Sequence edits to a nanobody directed at Trp repressor

The target was Trp repressor from Pseudomonadota: MHALSLLNDKNEALQFFTDLCTPAELEAMADRWQVVPLLRQGIPYRTIHEQTGVSVTTITRVARCLSFGTGGYELIANRAELL

Starting nanobody, numbered sequentially along the chain: EVQLVESGGGVVQPGGSLRLSCAASGFTFGENPMYWYRQAAGIERELIASISYDGTANYADSVKGRFTISRDNSENTMYLQMNSLRAEDTGLYYCVKPEIVEVDPDDERLTYHWGQGTLVTVSS

None of these binders was made or assayed; all structures and binding effects are predictions.

For D107V, the predicted outcome was weaker binding. In the starting design, Asp107 of the binder's CDR3 loop hydrogen-bonded to the backbone of target Tyr45 and Arg46 and rested against Arg46. Valine has no polar side-chain atoms to make such bonds, a likely cause of the decline, although the edited binder could not be placed reliably. The starting design remained the parent.

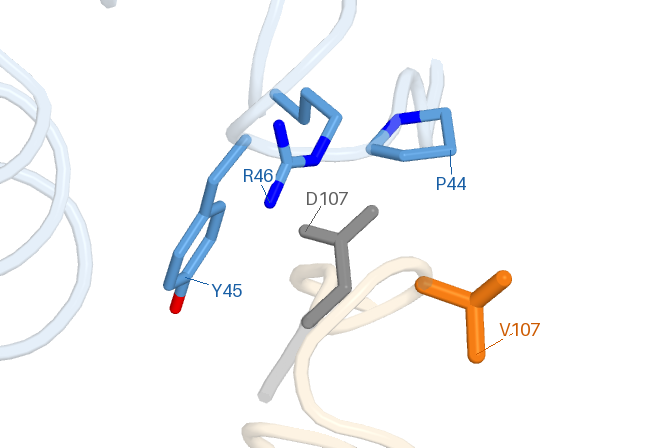
D107V beside target Pro44, Tyr45 and Arg46, with the old side chain in gray, the new one in orange and target residues in blue. The close-ups each come from a single predicted structure, whose polar contacts are dashed; a bond that most other predictions lack is treated as absent in the text.

When the parent was edited by N32Y, it was predicted to bind about as strongly as before. Asn32 in CDR1 had hydrogen-bonded to the backbone of target Ser67, whereas the tyrosine lay against target Phe68. A polar contact appeared to have been traded for an aromatic one of similar value, and the edit was not kept.

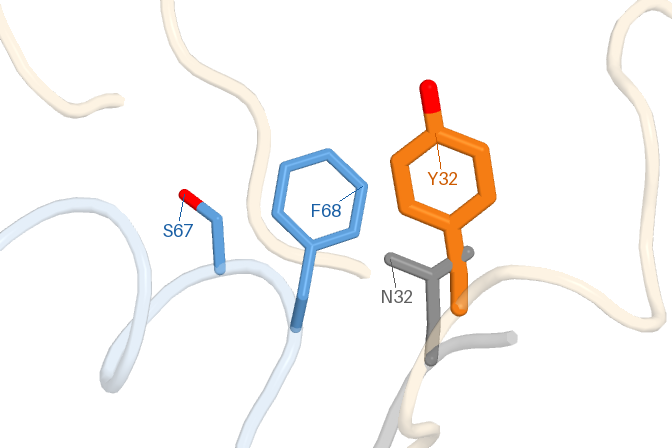
N32Y with target Ser67 and Phe68.

Under D106E, the modelled interface became stronger. Asp106 in CDR3 had made a backbone hydrogen bond to target Arg46. Glutamate preserved that bond and added a salt bridge to the same arginine, probably because its extra methylene brought the negative charge within reach. This design became the parent.

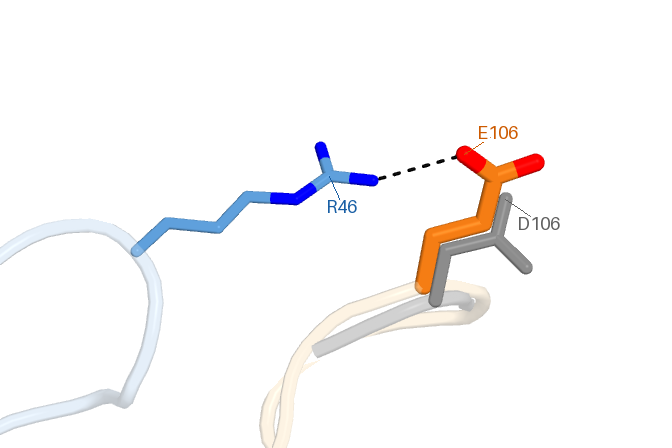
D106E with target Arg46.

The binder was modified through R109K, and its predicted affinity fell sharply. Arg109 in CDR3 had sat against Gly42 in a target loop, and the lysine design had no dependable placement. Positive charge alone seemed insufficient, suggesting a role for arginine's length or flat guanidinium group. Arginine was retained.

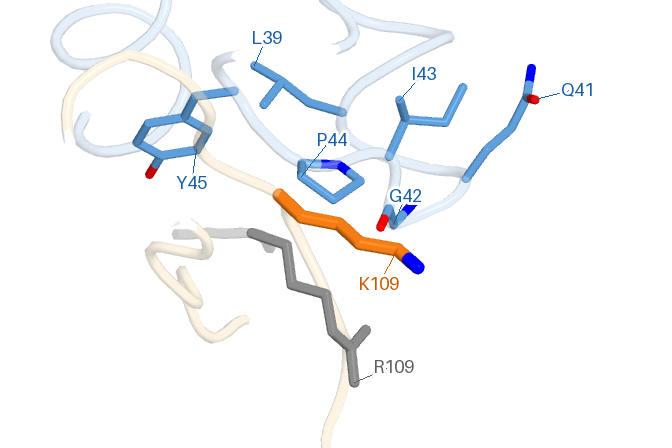
R109K overlaid on the parent's pose, near target Leu39 and Gln41 through Tyr45.

For E31S, the prediction was much weaker binding. Glu31 in CDR1 had only grazed target Phe68, yet with serine the binding arrangement became uncertain. So marginal a contact did not explain the size of the effect. The edit was dropped.

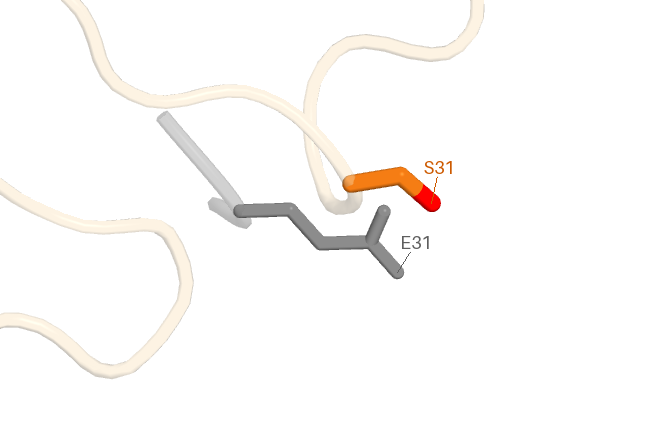
E31S, with no target residue close enough to be drawn.

When edited by P33L, the binder was predicted to hold the target more strongly. Pro33 in CDR1 had touched target Ser67, Phe68 and Gly69. Leucine extended this packing along the target loop to Thr70 and Gly71 and formed a backbone-to-backbone hydrogen bond with Ser67. Unlike proline, it offers a backbone NH and a projecting hydrophobic side chain, and either could have helped. Nearby, binder Asn32 gained contact with target Phe68 and binder Tyr35 bonded to the backbone of target Leu66, while binder Tyr53 left target Gly69. This design, carrying D106E/P33L, became the parent.

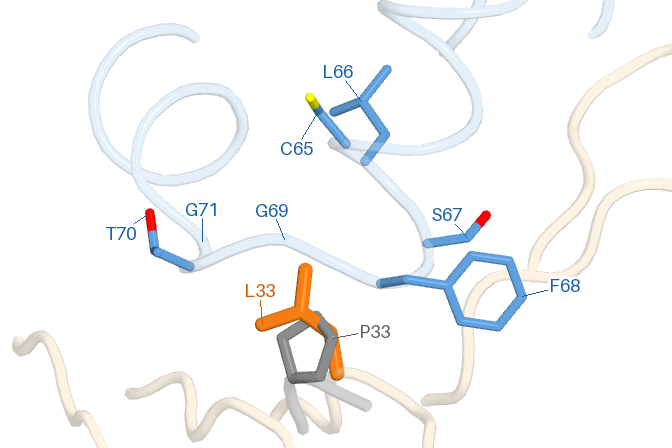
P33L alongside target residues Cys65 through Gly71.

Under N32Y, applied to the new parent, the computed interface became neither clearly stronger nor weaker. Asparagine and tyrosine both leaned on target Phe68. Binder Tyr35 gained a hydrogen bond to target Glu74, but binder Tyr37 lost its bonds to target Glu74 and Asn78, and binder Leu33 lost contact with target Thr70. These shifts may have roughly balanced, and asparagine stayed.

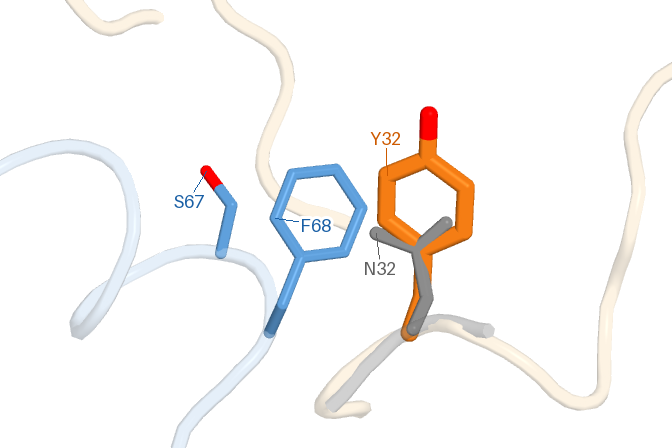
N32Y shown beside Ser67 and Phe68 of the target.

The parent was modified through L110W, and its expected affinity dropped steeply. Leu110 in CDR3 had nestled against target Leu39 and Leu66, a hydrophobic patch suited to an aliphatic side chain. No trustworthy complex emerged with tryptophan, whose large ring may not have fitted there. The edit was discarded.

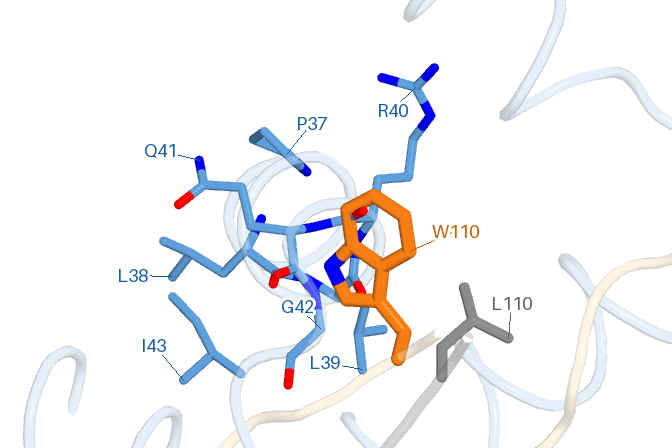
L110W overlaid on the parent's pose, with target Pro37 through Ile43.

For Y59D, the predicted outcome was essentially no difference. Tyr59 in CDR2 had only brushed target Leu75 and Arg79. Aspartate made no lasting contact, despite carrying a charge opposite to that arginine's, and the parent was unchanged.

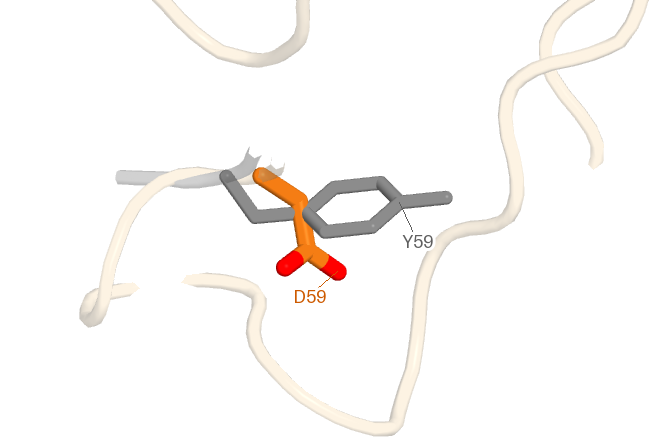
Y59D, with no target residue within drawing distance.

When the parent was edited by Y59V, it was expected to bind about equally well. Valine gave up the tyrosine's faint contacts, and binder Lys64 no longer lay near the like-charged target Arg79, with no evident benefit. Both substitutions suggested that binder position 59 contributed little. The edit was not carried forward.

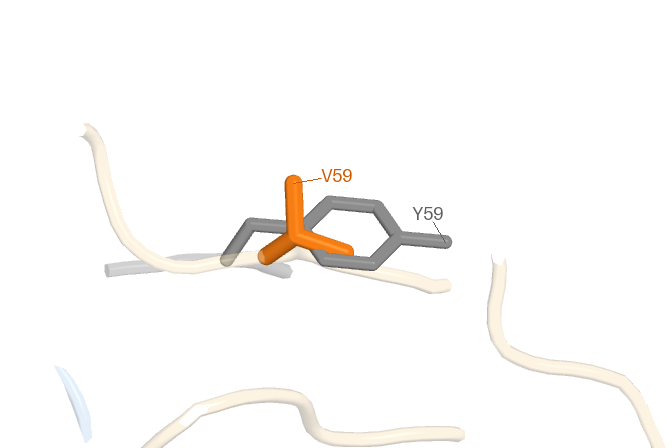
Y59V, with no target residue near enough to show.

Under L110I, the modelled interface became much weaker. Isoleucine still met target Leu39 and Leu66 and also reached target Ala63, but binder Pro98 lost its contact with Leu66. Branching closer to the backbone may have disturbed the packing around this patch. Together with the tryptophan result, this pointed to a need for leucine's particular shape, and leucine was kept.

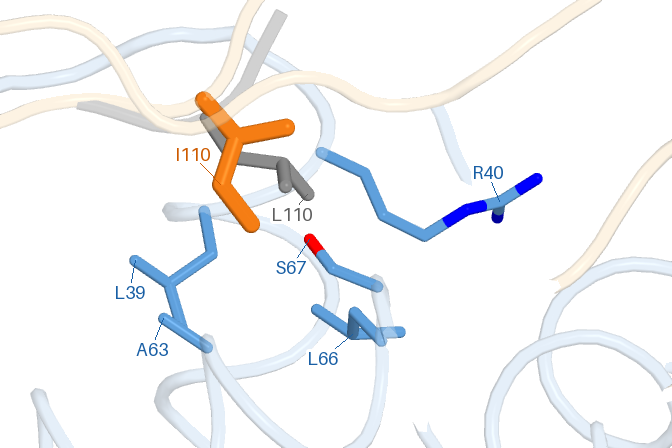
L110I among target Leu39, Arg40, Ala63, Leu66 and Ser67.

The binder was altered through Y35W, and its computed affinity fell markedly. Tyr35 in CDR1 had hydrogen-bonded to the backbone of target Leu66 while lying against target Glu74. Tryptophan kept only the Glu74 contact, and binder Pro98 again parted from Leu66. The missing hydroxyl and the bulkier ring were both plausible causes. The parent stood.

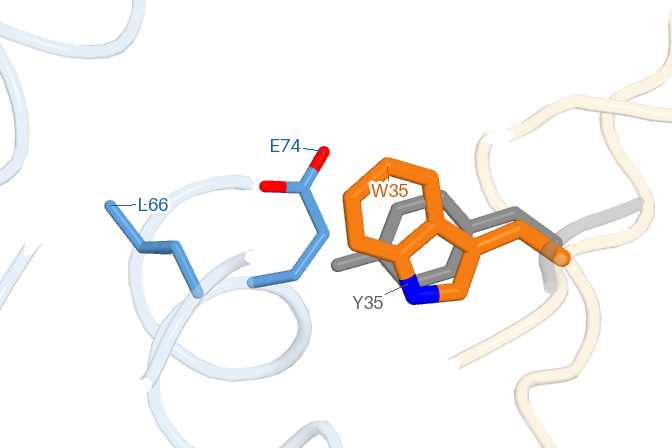
Y35W with target Leu66 and Glu74.

For R109F, the prediction was far poorer binding. The parent's arginine had contacted target Gly42, whereas the phenylalanine design could not be positioned with confidence. Neither a flat ring nor lysine's charge had substituted for arginine, which may be needed for combining both features, though its modest contact did not establish this. The edit was set aside.

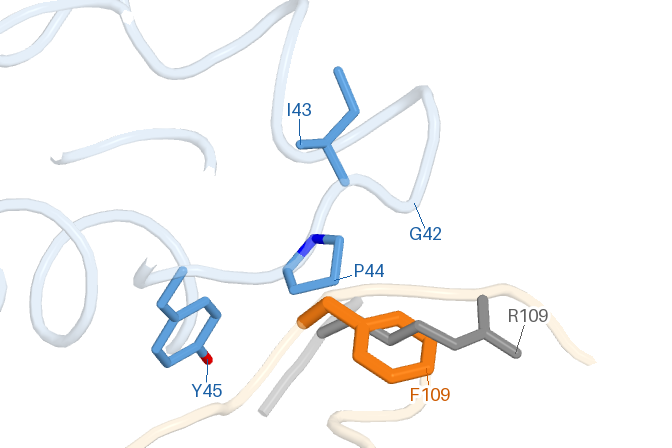
R109F overlaid on the parent's pose, near target Gly42 through Tyr45.

When edited by Y53M, the binder was predicted to bind much as before. In this parent, Tyr53 of CDR2 only skimmed target Phe68, and methionine found no persistent partner. There was apparently little to lose at this position, and the parent was retained.

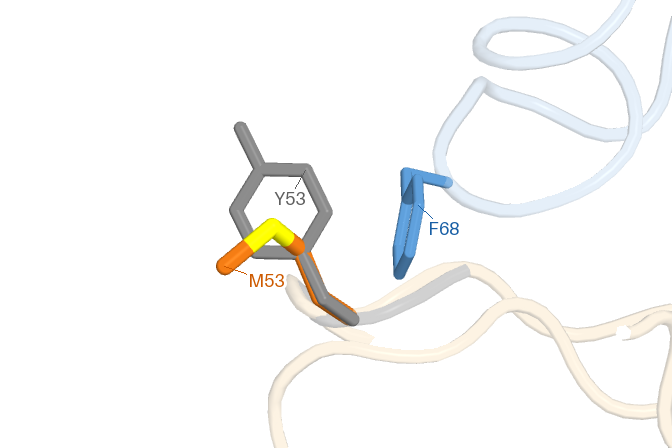
Y53M with target Phe68.

Under D107Y, the predicted interface became weaker. The aspartate's hydrogen bonds to the backbone of target Tyr45 and Arg46 gave way to a glancing contact with target Pro44. Binder Val103 also lost its packing against Pro44, and binder Glu106 lost its backbone bond to Arg46. As with valine, the result suggested that a small hydrogen-bond acceptor held this stretch of CDR3 in place. Aspartate was kept.

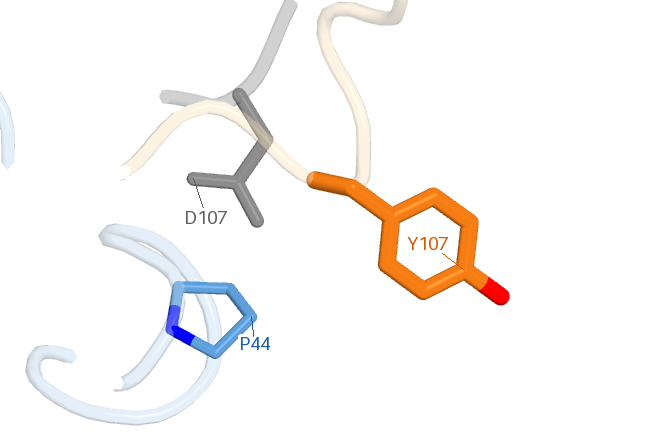
D107Y near target Pro44, with the parent overlaid on the edited design's pose.

The parent was modified through L33A, and its predicted affinity fell by a large margin. Alanine preserved the backbone bond to target Ser67 but lost the packing along target Ser67 through Gly71, and binder Tyr37 lost its bond to target Asn78. The earlier gain from leucine therefore seemed to depend on its side chain, with the backbone bond insufficient by itself. The edit was rejected.

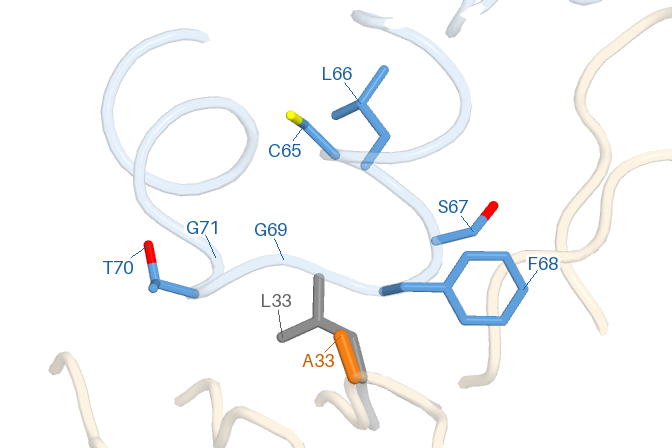
L33A alongside target residues Cys65 through Gly71.

The best design carried D106E/P33L and was predicted to bind far better than the starting nanobody, with moderate confidence in its modelled interface. Its sequence was: EVQLVESGGGVVQPGGSLRLSCAASGFTFGENLMYWYRQAAGIERELIASISYDGTANYADSVKGRFTISRDNSENTMYLQMNSLRAEDTGLYYCVKPEIVEVDPEDERLTYHWGQGTLVTVSS

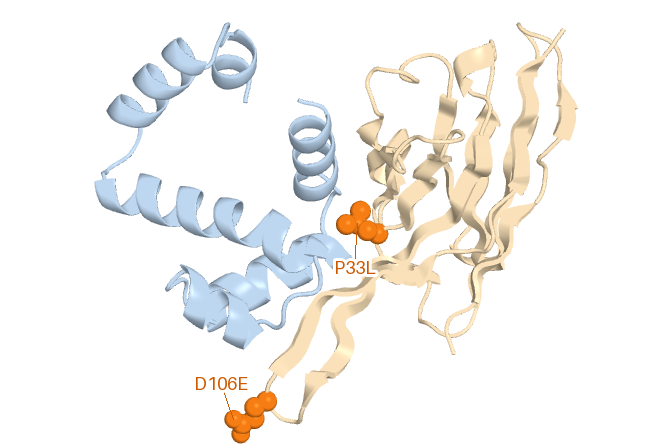
The whole final complex, with the target in pale blue, the binder in pale orange and the side chains changed by D106E/P33L as orange spheres.

Overall, the predictions favored a binder that engaged three parts of the target. At target Tyr45 and Arg46, they favored acidic side chains of suitable length: binder Asp107 to bond to the backbone and binder Glu106 to reach the arginine's charge. At target Leu39 and Leu66, they favored the aliphatic shape of binder Leu110, with binder Tyr35 supplying a hydrogen bond to the Leu66 backbone and binder Pro98 packed alongside. Along target Ser67 through Gly71, they favored a hydrophobic side chain large enough to cover the loop, as binder Leu33 did.

The predictions also favored keeping binder Arg109 and Glu31, for reasons the contacts left unclear, while the edits tried at binder positions 32, 53 and 59 made little difference. They argued against shrinking binder Leu33, removing the carboxylate of binder Asp107, and assuming that similar residues are interchangeable, since R109K, L110I and Y35W each carried a large predicted cost.